Client: A phenylalanine sits on an open strand edge of my target, a TIGR02285 family protein from Oxalobacteraceae.

The target sequence is: MRLLLLAMTLTLHNVAPAQAVMTWLIPDLPPVSIRTNHNQPGSGIIDTQVAYVAAHWPEVEHRFVYANLKRSWAMLEAGKPACYSFTLITPERRKKAHIIETGVLPPLHLVVRPEVAAALPLNARQEVDLPRLLAMRELRGLISEKRSFGARLDATLRQRPPDASLKLTAISGYGEAILQSMLLSRADYTIDYDFMLSYYQSRHHKLTQLRSFAIANNTKTIKFGLACPRTAWGKATAQKIDGILGTREGAQALRHSVEARLSQDSRQRYADQFAAFYRRREKPTLRLDGP

My starting minibinder is: MSSDFFGLKLLRKFELVDPNGNKYSVTVYVDSRGRVFAMVYKITPDDDDDDQSYFFFFISGNASGISDEEVRRKVKEFVKRRFS

Co-folded model of the target and the binder:
Amino acid sequence: MRLLLLAMTLTLHNVAPAQAVMTWLIPDLPPVSIRTNHNQPGSGIIDTQVAYVAAHWPEVEHRFVYANLKRSWAMLEAGKPACYSFTLITPERRKKAHIIETGVLPPLHLVVRPEVAAALPLNARQEVDLPRLLAMRELRGLISEKRSFGARLDATLRQRPPDASLKLTAISGYGEAILQSMLLSRADYTIDYDFMLSYYQSRHHKLTQLRSFAIANNTKTIKFGLACPRTAWGKATAQKIDGILGTREGAQALRHSVEARLSQDSRQRYADQFAAFYRRREKPTLRLDGP
Amino acid sequence: MSSDFFGLKLLRKFELVDPNGNKYSVTVYVDSRGRVFAMVYKITPDDDDDDQSYFFFFISGNASGISDEEVRRKVKEFVKRRFS
Repeated sequence: MRLLLLAMTLTLHNVAPAQAVMTWLIPDLPPVSIRTNHNQPGSGIIDTQVAYVAAHWPEVEHRFVYANLKRSWAMLEAGKPACYSFTLITPERRKKAHIIETGVLPPLHLVVRPEVAAALPLNARQEVDLPRLLAMRELRGLISEKRSFGARLDATLRQRPPDASLKLTAISGYGEAILQSMLLSRADYTIDYDFMLSYYQSRHHKLTQLRSFAIANNTKTIKFGLACPRTAWGKATAQKIDGILGTREGAQALRHSVEARLSQDSRQRYADQFAAFYRRREKPTLRLDGP
Repeated sequence: MSSDFFGLKLLRKFELVDPNGNKYSVTVYVDSRGRVFAMVYKITPDDDDDDQSYFFFFISGNASGISDEEVRRKVKEFVKRRFS
């Protein structure tokens, strides 16, 4: 009778558990993420970061689901068992999710036609004095009224002279439309990321004539990360991901994912800030402060 | 880099067809430690289907010790479990 009870308990413990699934929410936002012709992850920044984690986590099956920023945050706030692979980091977002820091991006640059590059008000570090540029009526700017460039740049743009040669357009600030206007000599400069310019240049060779310059007093890199829900599942998942990434190999994979998308000038210009960030990523960095 | 899934070497690519005629794209990867992985998705006529999911999962710890037939068998079992 006692031997039969032991055999019964051993038999119940032999049931193979169902394979757990880790769901990744992936934006469609090239070159940060790239959706291939086969509807699978491409070679974007976060695609490589997620691939590194998945390859170092064979204990679960990894599921990829495309979702935009709004849908992804709605799912996280609803406590769905999924992590969002790309978020800029703010105190408000840290309250809503466990955020794992995964990288830094170079800040916004000035994008210009080559014909006006010699006229730019540059400092000794080859950085554009944006307030002085906005006072130069002979140089025509074009930016989207629908896009924020962050608090500092937005304030500088608002404080421009009333007769500045800067036009605001209703066109989306994302994509090539403003850059195409510059090729047609309808504007001389705009504001965008150097890595976005590099991506568009890889798709359209005529855009390779455009130049990019750092903006003075706006040279700090921008942190981004992975967001998991504030649930028991999300906490455990965030700790697992942070542990996988928190090695020298993990930090190198994170760094490579961004640097592969940068121009050589940006890799050199931001090298010290990159080195400082990814040195800290050689260890787990997540600190959990609640459910 | 462009042909690799980021630190994973592409080993082979093939299609599966289930008994209902559904088609699946399979890509097999190997890492530097000899671990074998598969990426699987269902092929649909409209590749922009928002409900489409991709799966990436472990196959074997020993690339030199696993045959193509064993890889195919394991992926067929996965497809039956996750897509049926």

How do they meet?

Consultant: That residue is target Phe64. The binder's fourth strand runs alongside it, with binder Tyr54 and Phe56 making backbone hydrogen bonds to target Phe64 and His62. Binder Phe5 and Phe6 rest against a target helix, while the binder's third strand reaches target His38 to Pro41. All structures and binding effects here are predictions, and experiments might show something different.

Client: What happens in the first step, with Y54Q and F56R?

Consultant: Predicted binding is far weaker, so the starting design stays. Binder Tyr54 originally lies against target Pro41, Phe64 and Tyr66, and binder Phe56 against target Ala54, His62 and Phe64. Afterward the binder cannot be placed reliably. Polar and charged side chains probably suit this largely nonpolar surface poorly, though neither replacement is tested alone.

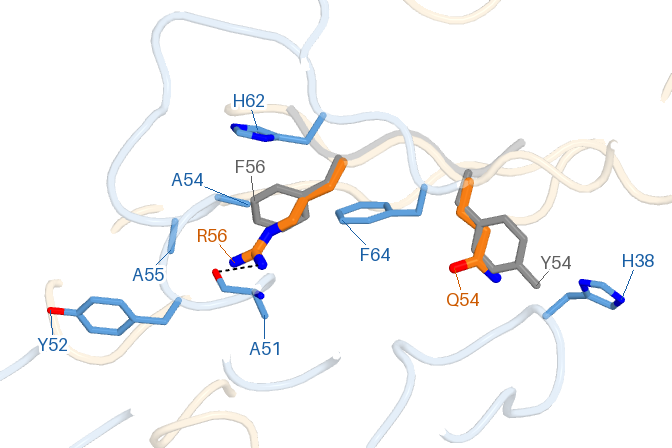
Y54Q and F56R near target Ala54, His62 and Phe64, with old side chains gray, new ones orange and target residues blue. Each close-up shows one of several predicted models, with close polar atoms joined by dashes; the text goes by what most predictions agree on, which may be fewer bonds.

Client: What about S2E and F6P?

Consultant: Predicted affinity increases, making this the best design so far. Binder position 2 has no lasting contact either way. Binder Phe6 touches target Asp47, Thr48 and Ala51, whereas proline touches target Ala51 and Tyr52. Proline restricts the backbone and may steady this loop against the helix, but the glutamate could also contribute.

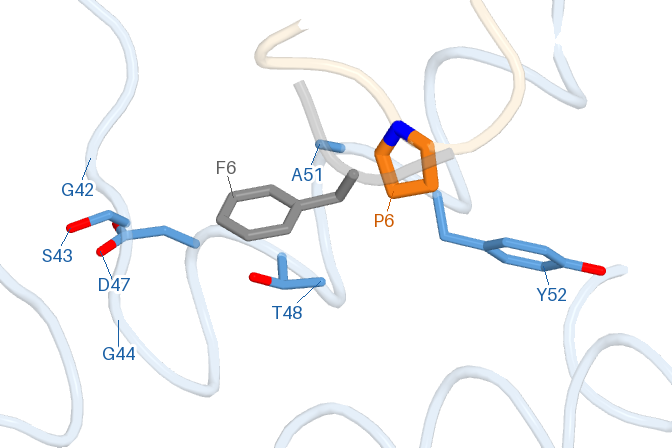
F6P beside target Asp47, Thr48, Ala51 and Tyr52.

Client: Building on that, Y41S and Q52A?

Consultant: Predicted binding is stronger, and both carry forward. Binder Ser41 keeps the tyrosine's hydrogen bond to target Gln40 and adds one to the backbone of target His38. Binder Ala52 still touches target Asn39 and now pairs backbones with target Tyr66. Smaller side chains may let the strand pairing extend, although the credit belongs to the pair.

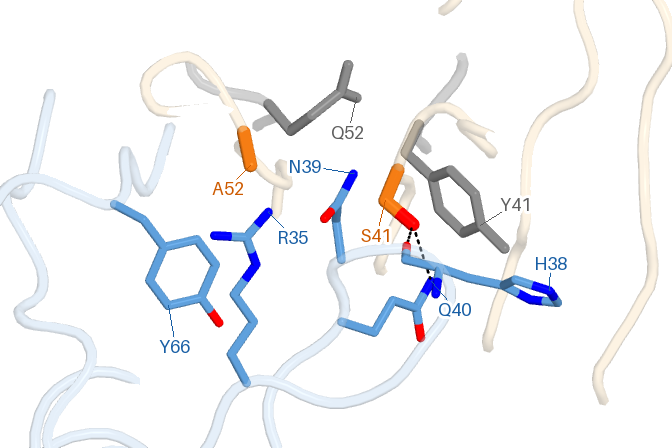
Y41S and Q52A with target His38, Asn39, Gln40 and Tyr66.

Client: How do D47P and Y54V compare with that design?

Consultant: Predicted affinity is about the same, so neither is kept. Binder Val54 retains the backbone pairing and contact with target Phe64, but trades target Pro41 and Tyr66 for Asn39 and Gln40. Binder position 47 goes from grazing the target to backbone hydrogen bonding with target Arg35 and Asn39, without evident net benefit.

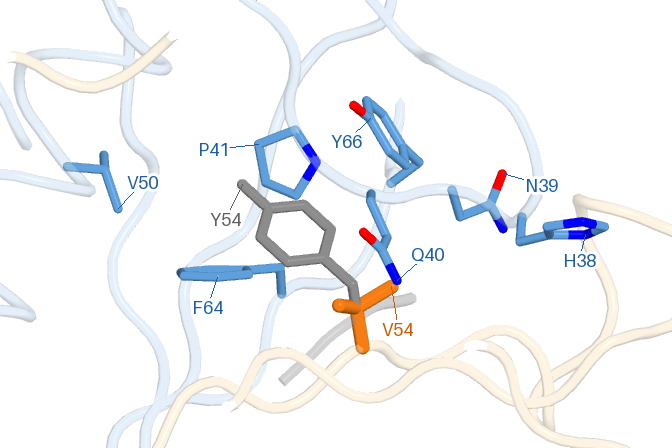
Y54V among target Asn39, Gln40, Pro41, Phe64 and Tyr66.

Client: And F5L with F56V?

Consultant: There is little change in predicted binding, and both are set aside. Binder Leu5 keeps target Asp47 and Ala51 but loses Pro41 and Thr48. Binder Val56 leaves target Ala54 and Ala55 for Phe64, preserving its backbone bond to target His62. Smaller hydrophobic residues appear tolerable at both positions.

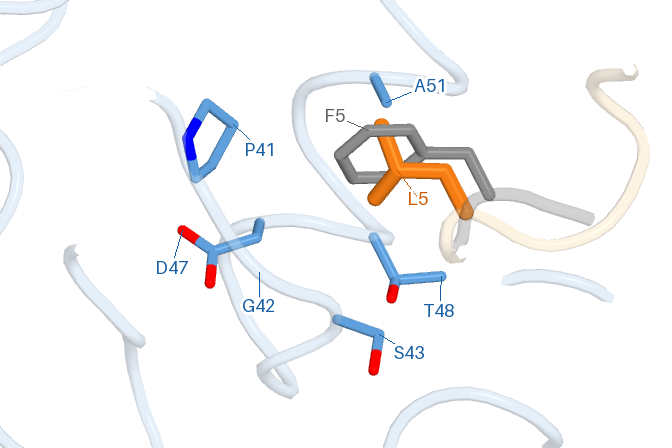
F5L near target Pro41, Asp47, Thr48 and Ala51.

Client: What do K9N and F55Y do?

Consultant: They leave predicted affinity roughly level and are not adopted. Binder position 9 makes no persistent contact before or after. Binder Tyr55 lies against target Arg63 as phenylalanine does, suggesting that either ring suits the arginine.

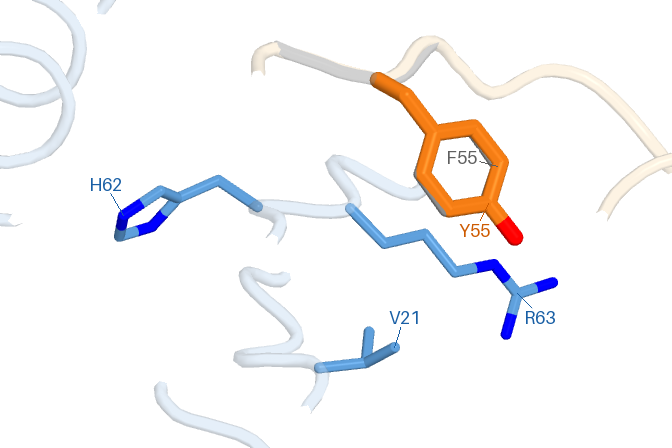
F55Y beside target Val21, His62 and Arg63.

Client: Suppose F55Y comes with D48Y instead?

Consultant: Predicted binding again holds about steady, so the best design so far stands. Binder Tyr48 rests on target Arg35, which the aspartate only brushes, and binder Tyr55 stays on target Arg63. The added loop contact brings no apparent advantage.

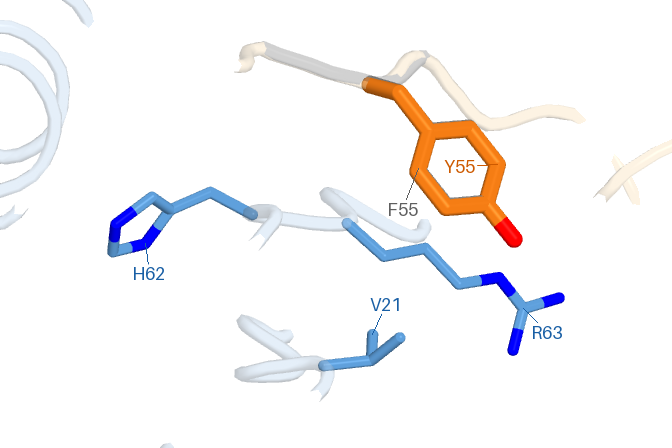
F55Y with target His62 and Arg63.

Client: And Y54V together with F55Y?

Consultant: Predicted affinity hardly moves, and the pair is dropped. Binder Val54 again exchanges target Pro41 and Tyr66 for Asn39 and Gln40 while holding Phe64, and binder Tyr55 keeps target Arg63. Neighboring side chains on a strand point opposite ways, so these replacements probe different faces of the sheet.

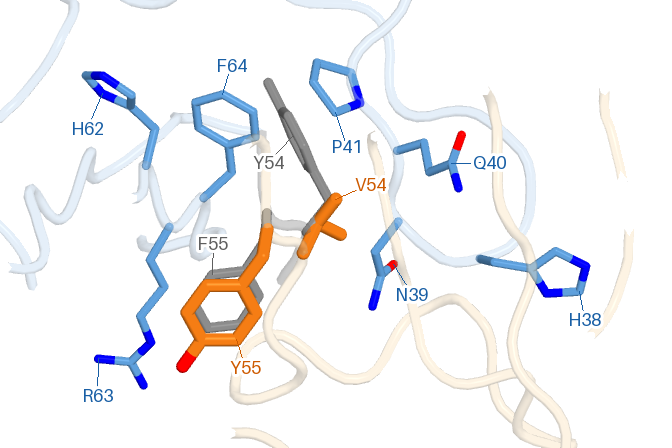
Y54V and F55Y near target Pro41, Arg63 and Phe64.

Client: What comes of Y54V with F58L?

Consultant: Predicted binding is comparable, so nothing carries forward. Binder Val54 makes the same trade, and binder Leu58 takes over the phenylalanine's contact with target Pro58. That contact apparently does not require an aromatic ring.

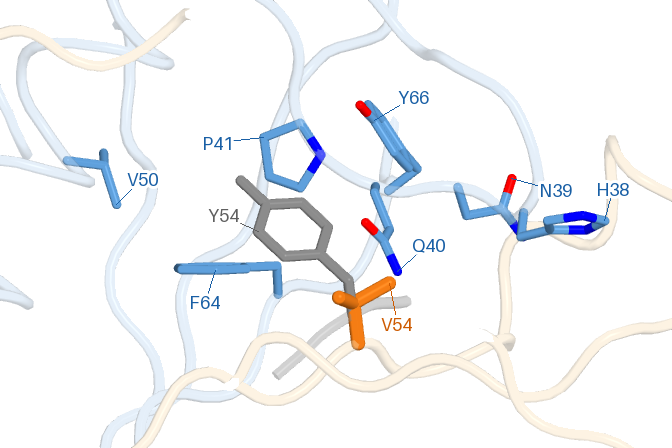
Y54V alongside target Asn39, Gln40 and Phe64.

Client: How about I43L and Y54F?

Consultant: Predicted affinity decreases, and both are discarded. Binder Leu43 still touches target His38, while binder Phe54 keeps target Pro41, Phe64 and Tyr66 and the backbone pairing. These contacts do not explain the decline. Nor is the missing hydroxyl a sufficient explanation, since valine lacks it too and is tolerated.

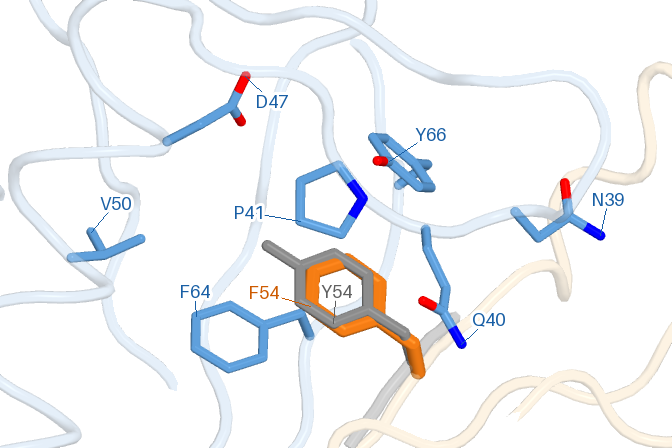
Y54F among target Pro41, Phe64 and Tyr66.

Client: What does the step with D4T and S41R give?

Consultant: Weaker predicted binding, so neither stays. Binder Thr4 touches target Pro41 instead of Ser43. Binder Arg41 gives up serine's hydrogen bonds to target His38 and Gln40 for bonds to Asn37 and Asn39. The binder shifts, and its Phe5 loses target Asp47 and Thr48. A long, charged side chain may fit poorly here, but its effect cannot be separated from the threonine's.

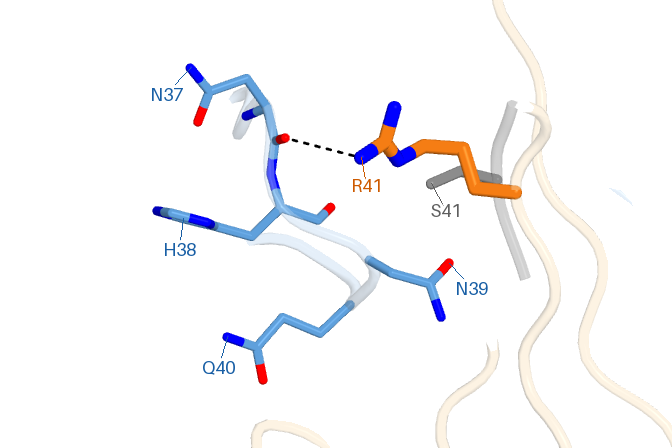
S41R beside target Asn37, His38, Asn39 and Gln40.

Client: And D51T with Y54M?

Consultant: Predicted affinity decreases relative to the best design so far, which is retained. Binder Asp51 forms a salt bridge with target Arg71, whereas threonine finds no stable partner. Binder Met54 keeps the tyrosine's contacts and adds target Asn39 and Gln40. Losing the charge pair is a plausible cause, though methionine may share responsibility.

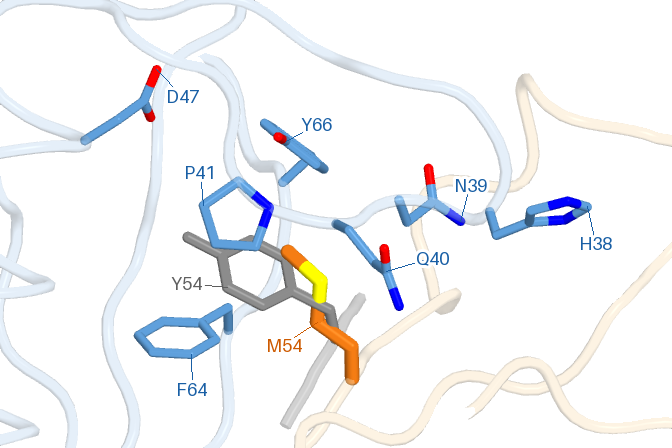
Y54M with target Asn39, Gln40, Pro41, Phe64 and Tyr66.

Client: What follows from F5I and Y54N?

Consultant: Predicted binding is weaker, and they are left out. Binder Ile5 holds only target Ala51, losing Pro41, Asp47 and Thr48. Binder Asn54 stays paired with target Phe64 and hydrogen bonds to the backbone of target Asn39, but loses target Tyr66. Reduced nonpolar coverage at either position may outweigh the new bond.

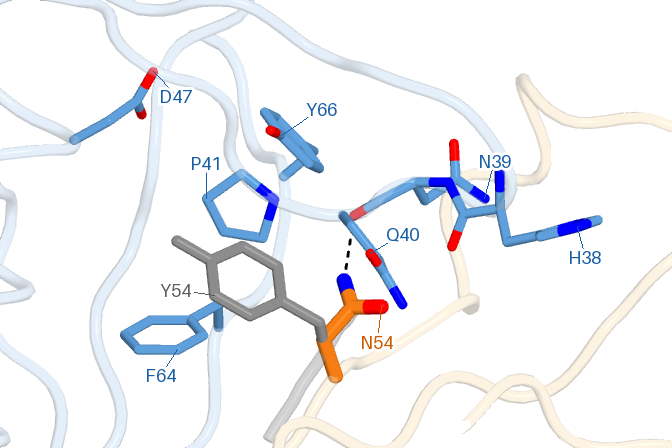
Y54N near target Asn39, Pro41, Phe64 and Tyr66.

Client: How does Y54V fare with G61P?

Consultant: Predicted affinity is essentially unchanged, and neither is taken up. Binder position 61 has no regular target partner as glycine or proline. Binder Val54 repeats its exchange of contacts around target Phe64. Binder Ala52 loses its backbone bond to target Tyr66, so that bond may be dispensable in this setting.

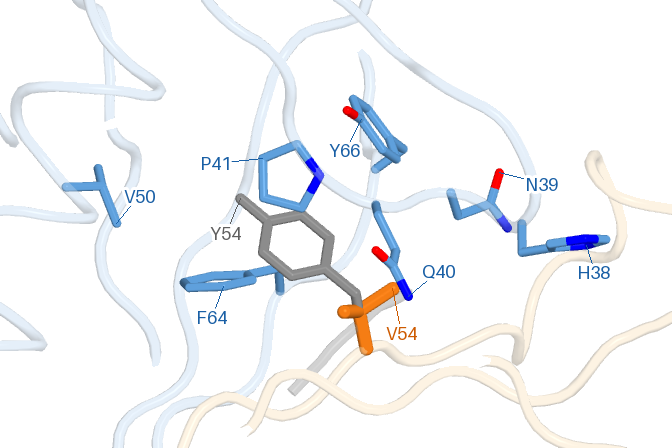
Y54V beside target Gln40, Phe64 and Tyr66.

Client: What about F37Y and F55W?

Consultant: Predicted binding remains similar, so the design stays as it is. Binder Tyr37 keeps its contact with target Ala55 and adds a hydrogen bond to that residue's backbone. Binder Trp55 spreads beyond target Arg63 to Val21, Glu61 and His62. The cost of stripping water from polar groups may offset the extra contact.

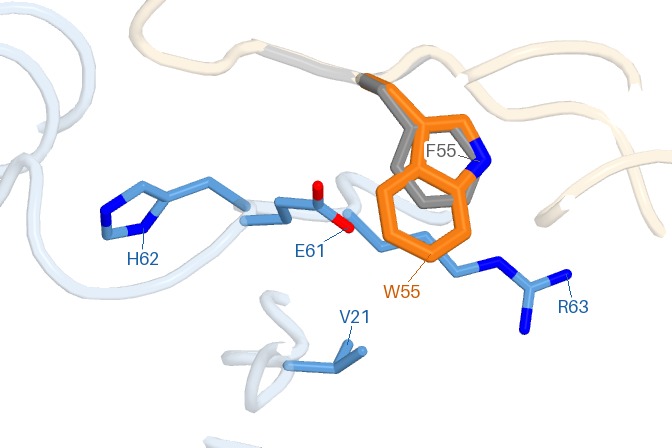
F55W against target Val21, Glu61, His62 and Arg63.

Client: And T44K with A52G?

Consultant: No appreciable change in predicted affinity results, and neither is kept. Binder Lys44 loses threonine's faint contact with target Asn39. Binder Gly52 also loses target Asn39 but preserves the backbone bond to target Tyr66, suggesting that alanine's methyl group matters little.

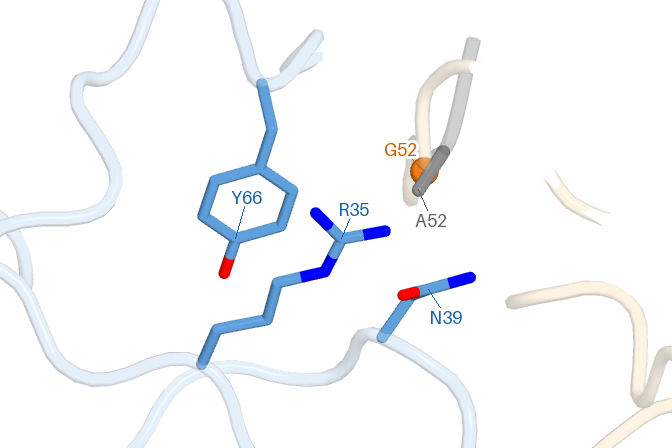
A52G near target Arg35, Asn39 and Tyr66.

Client: Which design is best overall?

Consultant: The one carrying S2E, F6P, Y41S and Q52A. Its predicted binding is much stronger than the starting design's, and its interface is modelled with confidence.

Its sequence is: MESDFPGLKLLRKFELVDPNGNKYSVTVYVDSRGRVFAMVSKITPDDDDDDASYFFFFISGNASGISDEEVRRKVKEFVKRRFS

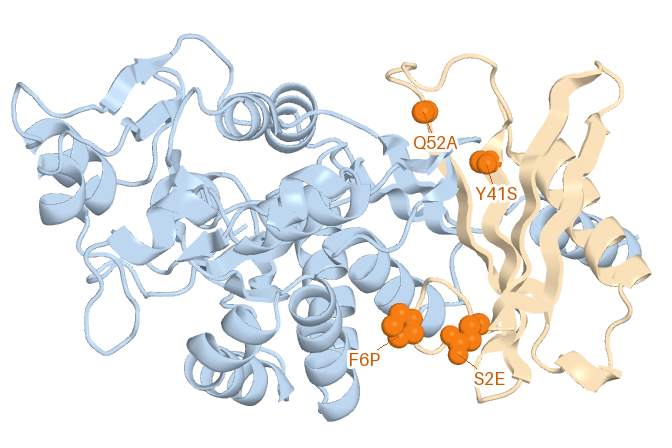
The whole final complex, with the target pale blue, the binder pale orange and side chains that differ from the start as orange spheres.

Client: So what does this target want from a binder?

Consultant: The predictions favor a strand pairing binder positions 52, 54 and 56 with target Tyr66, Phe64 and His62. On the binder, that means a small residue at 52, tyrosine or valine at 54, an aromatic ring at 55, and hydrophobic side chains at 56 and 58.

Around that strand, they favor binder Ser41 bonding to target His38 and Gln40, and phenylalanine or leucine at binder position 5, followed by proline, against the target helix. The favored design also matches charges, with binder Asp51 facing target Arg71, and binder Arg81 and Arg82 facing target Glu61.

Above all, they argue against combining binder Gln54 with Arg56. Binder Arg41, Thr51, and phenylalanine, methionine or asparagine at 54 also warrant caution, although each accompanies weaker predicted binding only as part of a pair. Enlarging side chains just to add contacts brings no predicted gain here.